A nanobody aimed at this site on apolipoprotein B mRNA editing enzyme, catalytic polypeptide-like 2b (from Gnathostomata) faced a mixed surface. Tryptophan, leucine and methionine side chains offered nonpolar area to bury, but they lay among charged and polar groups, which are costly to strip of water unless given a partner. All structures and binding effects described here were predicted by computation, not measured.

Target sequence: MKSCNRLNPTFFKFQFKNVEYSSGRNKTFLCYQVDIQGGAGETDGLRGYLEDEHSGSHAEEAFFQQVLAHYDKSLHYTVTWYTSSSPCTACAAKLAEILRARETMRLNIHCSRLFQWEEPEIQVGLQALARAGCKIRMMRPVDFAYVWSTFVENEEDNFTPWEDSWAVIKPNYYN

Starting nanobody: QVQLQESGGGLVQAGGSLRLSCAASGNTSDIFLMGWYRQAPGKEREFVAAILYSGRTKYADSVKGRFTISRDNAKNTVYLQMNSLKPEDTAVYYCASNFGQYWGQGTQVTVSS

Predicted starting complex, target first:
Amino acid sequence: MKSCNRLNPTFFKFQFKNVEYSSGRNKTFLCYQVDIQGGAGETDGLRGYLEDEHSGSHAEEAFFQQVLAHYDKSLHYTVTWYTSSSPCTACAAKLAEILRARETMRLNIHCSRLFQWEEPEIQVGLQALARAGCKIRMMRPVDFAYVWSTFVENEEDNFTPWEDSWAVIKPNYYN
Amino acid sequence: QVQLQESGGGLVQAGGSLRLSCAASGNTSDIFLMGWYRQAPGKEREFVAAILYSGRTKYADSVKGRFTISRDNAKNTVYLQMNSLKPEDTAVYYCASNFGQYWGQGTQVTVSS
């Protein structure tokens, strides 16, 4: 699993598009931001991205193996993920366990697409994750714009943030 | 905070109909799905029906063809039309958003034979 500086714009536009079905969108891609408070350096703006490996951990699990393997309970962590898909059943269960053990950590997940939302085991997993304090959110145009500006090599390319698909969020962004 | 408020529960004869309503208020921009779960005494809470903001729906097998979930986009309100009710449908019905990130207080539905 790799943590990279910035995404290729064509790659972002393909992988993070909020459509229900897509050939070649069978992996999870995860942009992360970690803010840490209470330490001697205070807030660290750790940023990067991860993706699923074919034979390895999903990006969600890899994040806790590679980016935040160490947890200091005296520090307060705000972890924000911008993902291409919501977690599968196994990842949701593992995340819930991690969050229950890491009481000073908050995880905010913004996903472009819901993965298999109709399946009962997926629903149960997302419910468990919510009980552990992590509520799944769908990416809105402001989130796509933020990811574009922060995580994407955007200097020679343009991007108009996608509107909410009616499958995910009502398009009203003037709150 | 999202607040969910159910209405429409009550007592009904087998074969009858009821319509439940759930109105969402507060920070409703976070809601991508509304749904209904139910819990009979001594049983686990079980999925009944859900509707994505787009209008796509999913039903539990036990209620397909008898229950219909629908949404009023202007009112942030979801409805559960329950037809051909059976005593087995007796339960507390809970409105939920986003698979249970937010829950209503529940409304009792009792189906007598």

Residues are numbered sequentially along each chain, not by an antibody scheme.

## Candidate 1: S54N+Q101I

In the starting binder, Ser54 in CDR2 lay against target Trp166 and shared a backbone hydrogen bond with it, while Gln101 in CDR3 rested on target Lys135. With both replaced, the design ranked lower, and the pair was dropped. The binder repositioned, Asn54 only grazed target Ser165 and Trp166, and Ile101 met target Ala130. Losing the hydrogen bond may have mattered, but the two substitutions could not be separated.

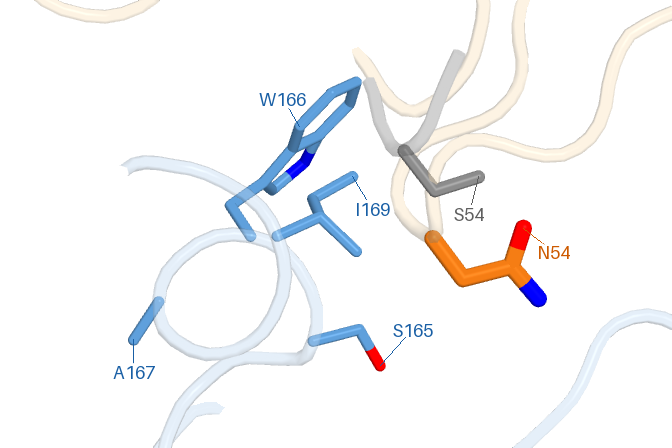
S54N near target Ser165, Trp166 and Ile169, with the old side chain in gray, the new one in orange and target residues in blue. Dashes in these pictures mark polar contacts in a single prediction; a bond that most other predictions lack is treated as absent in the text.

## Candidate 2: Y53K+N98F

Binder Tyr53 in CDR2 leaned on target Trp166, and Asn98 in CDR3 had no consistent partner. This candidate outperformed the start in silico and became the best design so far.

Lys53 merely brushed target Asp164, whereas Phe98 settled against target Leu114 and Met138. The binder moved, giving up Ser54's backbone hydrogen bond but engaging CDR1: Ser29 bonded to the backbone of target Met138, and Asp30 formed a salt bridge with target Arg137. Covering nonpolar surface with a ring was a plausible source of the gain, though this pair alone could not establish that.

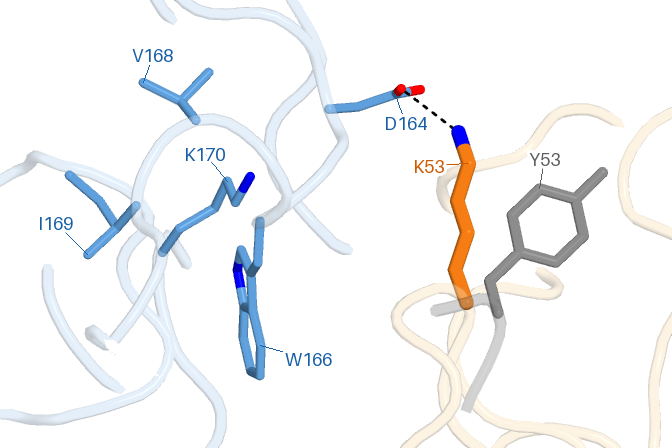
Y53K beside target Asp164, Trp166 and Ile169.

## Candidate 3: N27Y

Binder Asn27 in CDR1 made only glancing contact with target Arg140. Tyrosine here ranked about level with the best design so far and was not kept. Its ring lay against Arg140, and binder Ser29 gained a hydrogen bond to that arginine, but the salt bridge from binder Asp30 disappeared. The gains and the loss may have cancelled.

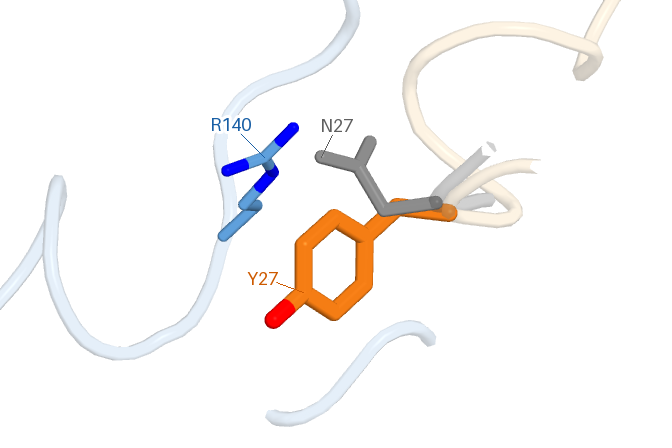
N27Y next to target Arg140.

## Candidate 4: F98R+Y102L

In the binder's CDR3, Phe98 covered target Leu114 and Met138, and Tyr102 skimmed target Lys135. The candidate was far less likely to bind, by the model. It could not be placed reliably on the target, so no new contacts could be read. Burying a charge on a nonpolar patch would be costly, although Y102L may also have contributed.

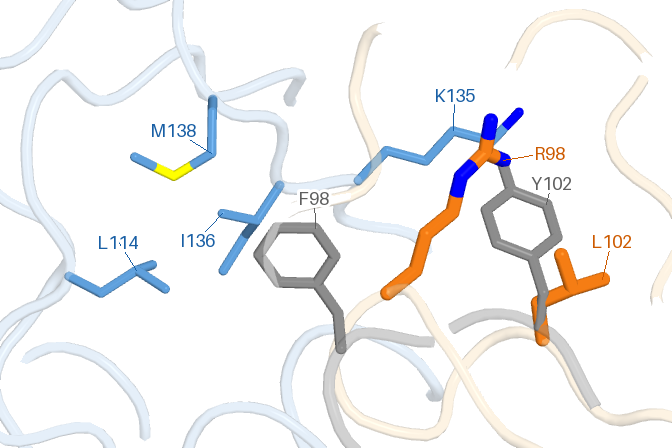
F98R+Y102L laid onto the earlier design's pose, with target Leu114, Lys135, Ile136 and Met138.

## Candidate 5: S54N

Binder Ser54 still touched target Trp166, now without the backbone hydrogen bond. Asparagine left the ranking essentially unchanged, and serine stayed. Asn54 kept the same contact, suggesting that either small polar residue fitted. That cast some suspicion on Q101I in candidate 1, although the background and pose had differed there.

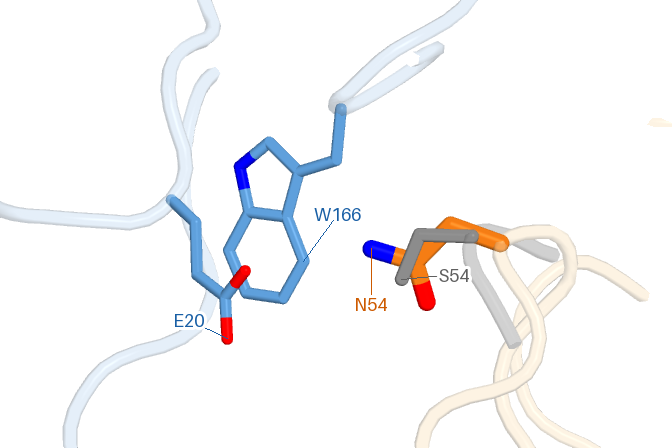
S54N with target Glu20 and Trp166.

## Candidate 6: L52V+F99G

Binder Leu52 in CDR2 spanned target Trp117 and Trp166. Phe99 in CDR3 contacted target Trp117, Gln123, Leu126 and Gln127, and made a backbone hydrogen bond to Gln127. The pair underperformed by a wide margin in silico and was discarded. Val52 reached only Trp117, Gly99 held no lasting contact, and binder Phe98 lost target Met138. Both substitutions removed nonpolar bulk, probably leaving the interface underfilled.

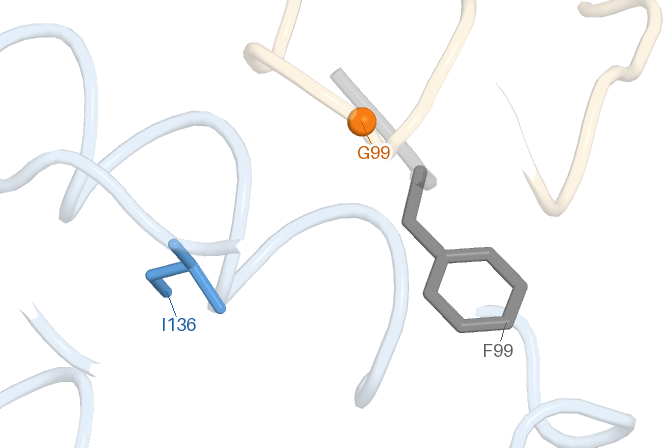
F99G near target Ile136, with the old binder laid onto the new pose.

## Candidate 7: S54D+Q101L

Binder Ser54 sat against target Trp166, while Gln101 touched target Lys135 and Ile136 and hydrogen-bonded to the Ile136 backbone. This combination ranked far lower, and no dependable binding arrangement emerged. Leucine cannot make a side-chain hydrogen bond, and aspartate brought a charge to a position beside an aromatic ring. Either could have been responsible.

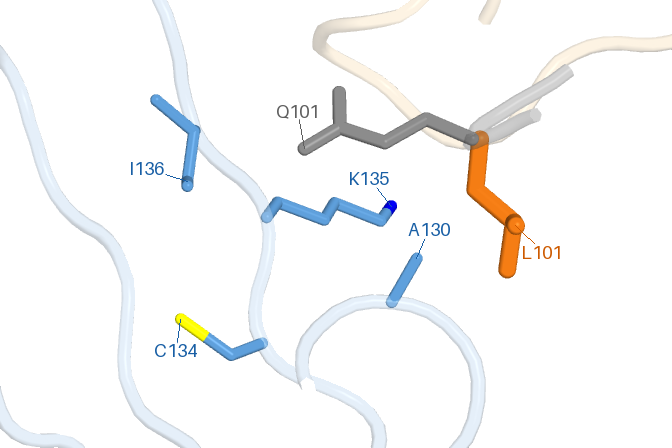
Q101L laid onto the earlier design's pose, near target Ala130, Lys135 and Ile136.

## Candidate 8: T57A+F99I

Binder Thr57 in CDR2 just reached target Trp117, while Phe99 lay among target Trp117, Gln123, Leu126 and Gln127. By the model, the variant was less likely to bind, so it was set aside. Ala57 remained marginal. In a rearranged complex, Ile99 contacted target Leu114, and binder Phe98 left Leu114 and Met138 for target Gln123. A branched aliphatic side chain may have been unable to cover what the flat ring had, though T57A was not tested alone.

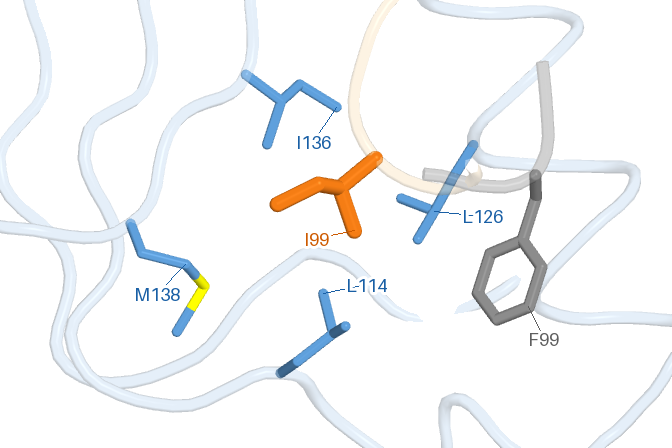
F99I among target Leu114, Leu126, Ile136 and Met138, with the old binder laid onto the new pose.

## Candidate 9: T57G+F99W

The same binder residues changed again: Thr57 at the edge of target Trp117, and Phe99 between that tryptophan and the target helix bearing Gln127. The result ranked much lower. Gly57 still grazed Trp117, and Trp99 contacted target Leu114, Leu126 and Ile136 without the backbone bond to Gln127. These reasonable nonpolar contacts did not explain so large a drop. The bigger ring may have fitted poorly, or glycine may have loosened CDR2.

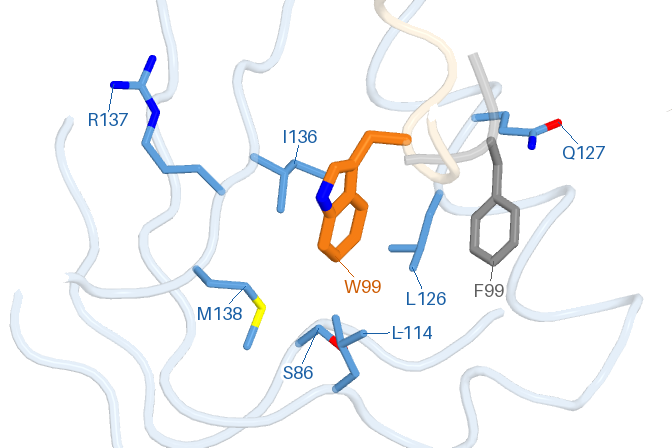
F99W surrounded by target Leu114, Leu126, Gln127, Ile136 and Met138.

## Candidate 10: R56P+F99S

Binder Arg56 in CDR2 formed a salt bridge with target Glu20, hydrogen-bonded to target Tyr21 and lay along target Trp117, which binder Phe99 also touched on its way to the helix. Replacing both produced a design that underperformed in silico and was not retained. The binder sat differently, with Pro56 keeping only Trp117 and Ser99 scarcely reaching target Ile136. An ion pair and a large nonpolar contact vanished together, and either could account for the decline.

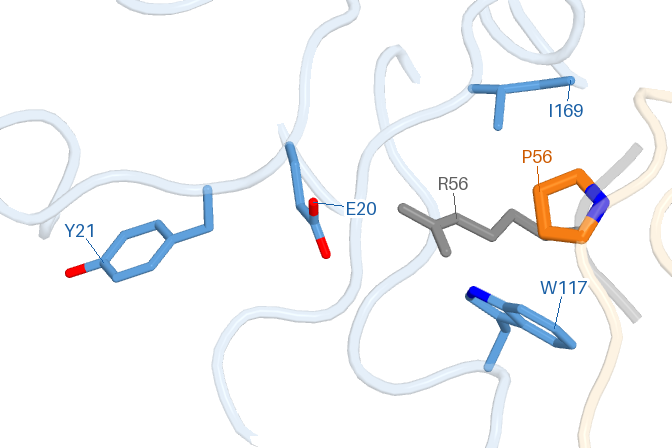
R56P with target Glu20, Tyr21 and Trp117.

## Candidate 11: T28R+R56E

Binder Thr28 in CDR1 lightly touched target Asp164, while Arg56 engaged target Glu20, Tyr21 and Trp117. The model rated this candidate much less likely to bind, and it went no further. Arg28 found target Trp166. Glu56 stayed on Trp117 but lost the salt bridge and came close to target Glu118. Exchanging attraction for repulsion was the likeliest cause, though T28R could not be cleared.

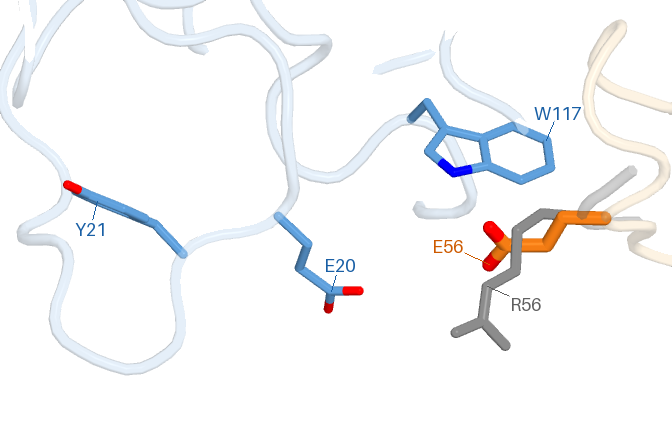
R56E near target Glu20, Tyr21 and Trp117.

## Candidate 12: F98L

The ring of binder Phe98 rested on target Leu114 and Met138. With leucine in its place, the design ranked lower, so phenylalanine remained. Leu98 found no stable partner, and the backbone hydrogen bonds from binder Ser29 and Phe99 were lost. Being nonpolar was apparently not enough; the ring's reach or shape seemed to matter.

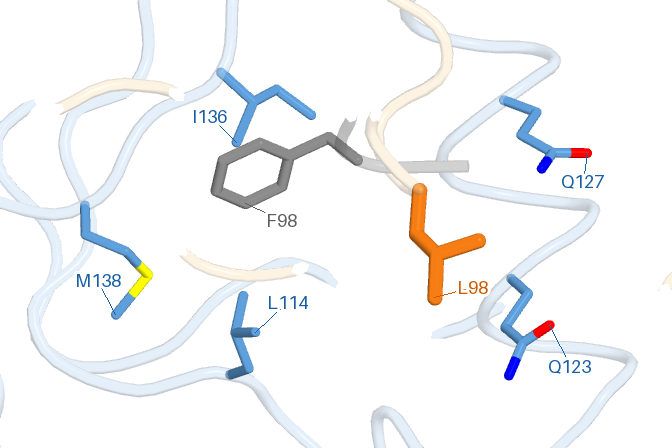
F98L with target Leu114, Gln127, Ile136 and Met138.

## Candidate 13: F98N

This substitution returned binder position 98, where phenylalanine contacted target Leu114 and Met138, to its starting residue while keeping Lys53. It underperformed the best design so far in silico. Asn98 only brushed target Ile136, and binder Ser29 and Leu33 also lost contacts. The reversal isolated a predicted benefit from Phe98, but left open whether Lys53 helped.

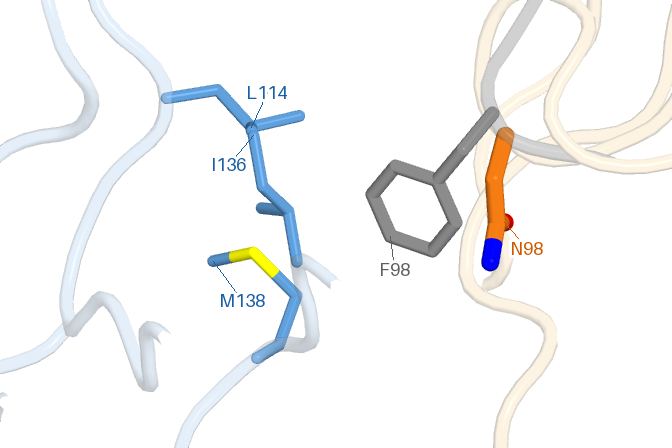
F98N near target Leu114, Ile136 and Met138.

## Candidate 14: S29I

Binder Ser29 in CDR1 touched target Met138 and Arg140 and shared a backbone hydrogen bond with Met138. Isoleucine made the design more likely to bind, by the model, and it was carried forward as the best design so far.

Ile29 lay against target Arg137, whose side chain has a nonpolar stem. The binder reseated itself, bringing its Phe47 onto target Pro120, Lys53 onto Trp166 and Lys58 onto Glu118. In CDR3, Phe99 took over target Leu114 and Met138, while Phe98 moved to target Gln123 and Gln127. Some contacts were surrendered, including binder Tyr37's hydrogen bond to Gln127, so the gain probably reflected the overall fit as well as the isoleucine itself.

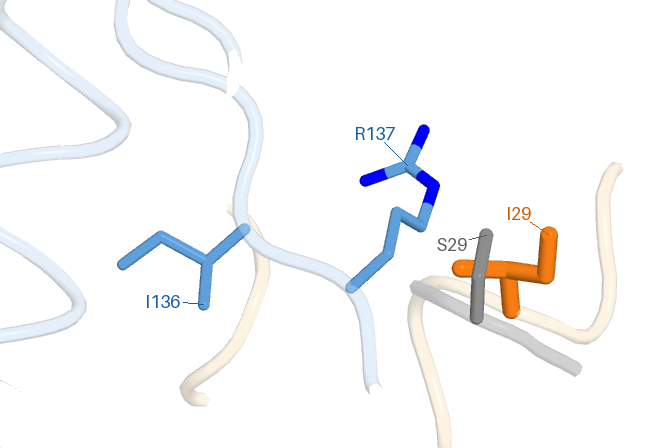
S29I beside target Ile136 and Arg137, with the old binder laid onto the new pose.

## Candidate 15: R56H

Binder Arg56 now paired with target Glu20 and lay against target Trp117 and Tyr173. Histidine ranked far lower and was rejected. The binder shifted, and His56 retained only Trp117. Shorter and mostly uncharged, it presumably could not replace arginine's reach or salt bridge, which were also lost with proline and glutamate.

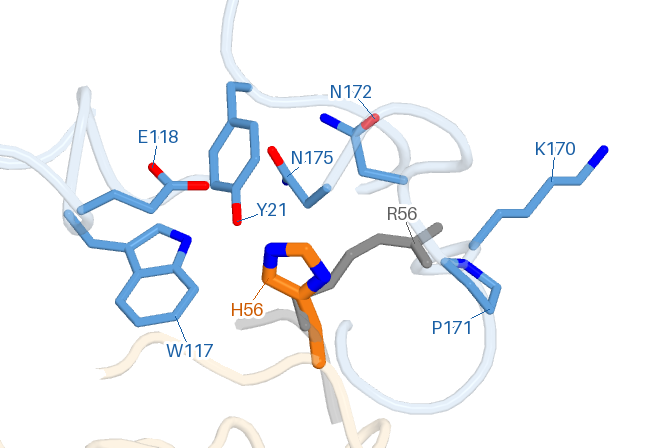
R56H with target Tyr21, Trp117, Glu118 and Lys170.

## What the predictions favor

The best design overall was candidate 14, carrying S29I+Y53K+N98F. It ranked far higher than the start, and its interface was predicted with confidence.

Final nanobody: QVQLQESGGGLVQAGGSLRLSCAASGNTIDIFLMGWYRQAPGKEREFVAAILKSGRTKYADSVKGRFTISRDNAKNTVYLQMNSLKPEDTAVYYCASFFGQYWGQGTQVTVSS

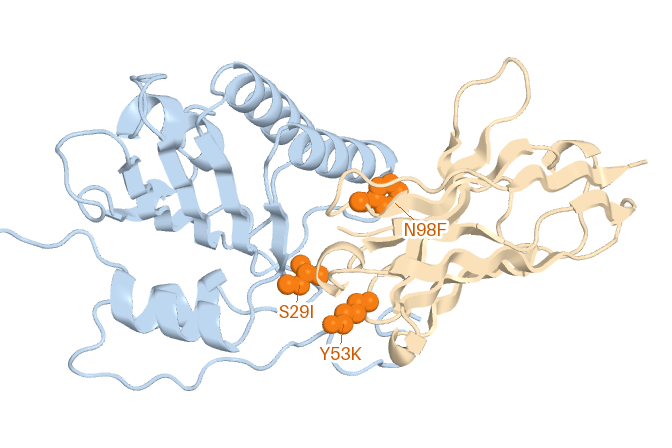
The whole final complex, with the target in pale blue, the binder in pale orange and the side chains changed by S29I+Y53K+N98F as orange spheres.

The predictions favored phenylalanines at binder positions 98 and 99, together covering the target's Leu114, Leu126, Ile136 and Met138 patch and the helix at Gln123 and Gln127. Leucine and asparagine each fell short at 98. Every replacement at 99 also ranked lower, though always alongside a second substitution.

At binder position 56, they favored arginine, long and positive enough to cross target Trp117 and pair with Glu20. Binder Leu33, Leu52 and Lys58 also enclosed Trp117. In CDR1, isoleucine outranked serine at 29, meeting target Arg137 beside the salt bridge from binder Asp30. Binder position 54 tolerated serine or asparagine against target Trp166, and tyrosine at 27 brought no net gain.

On this evidence, the changes to avoid were removing either CDR3 phenylalanine, shortening Arg56 or reversing its charge, and, less certainly, replacing binder Gln101 with an aliphatic residue.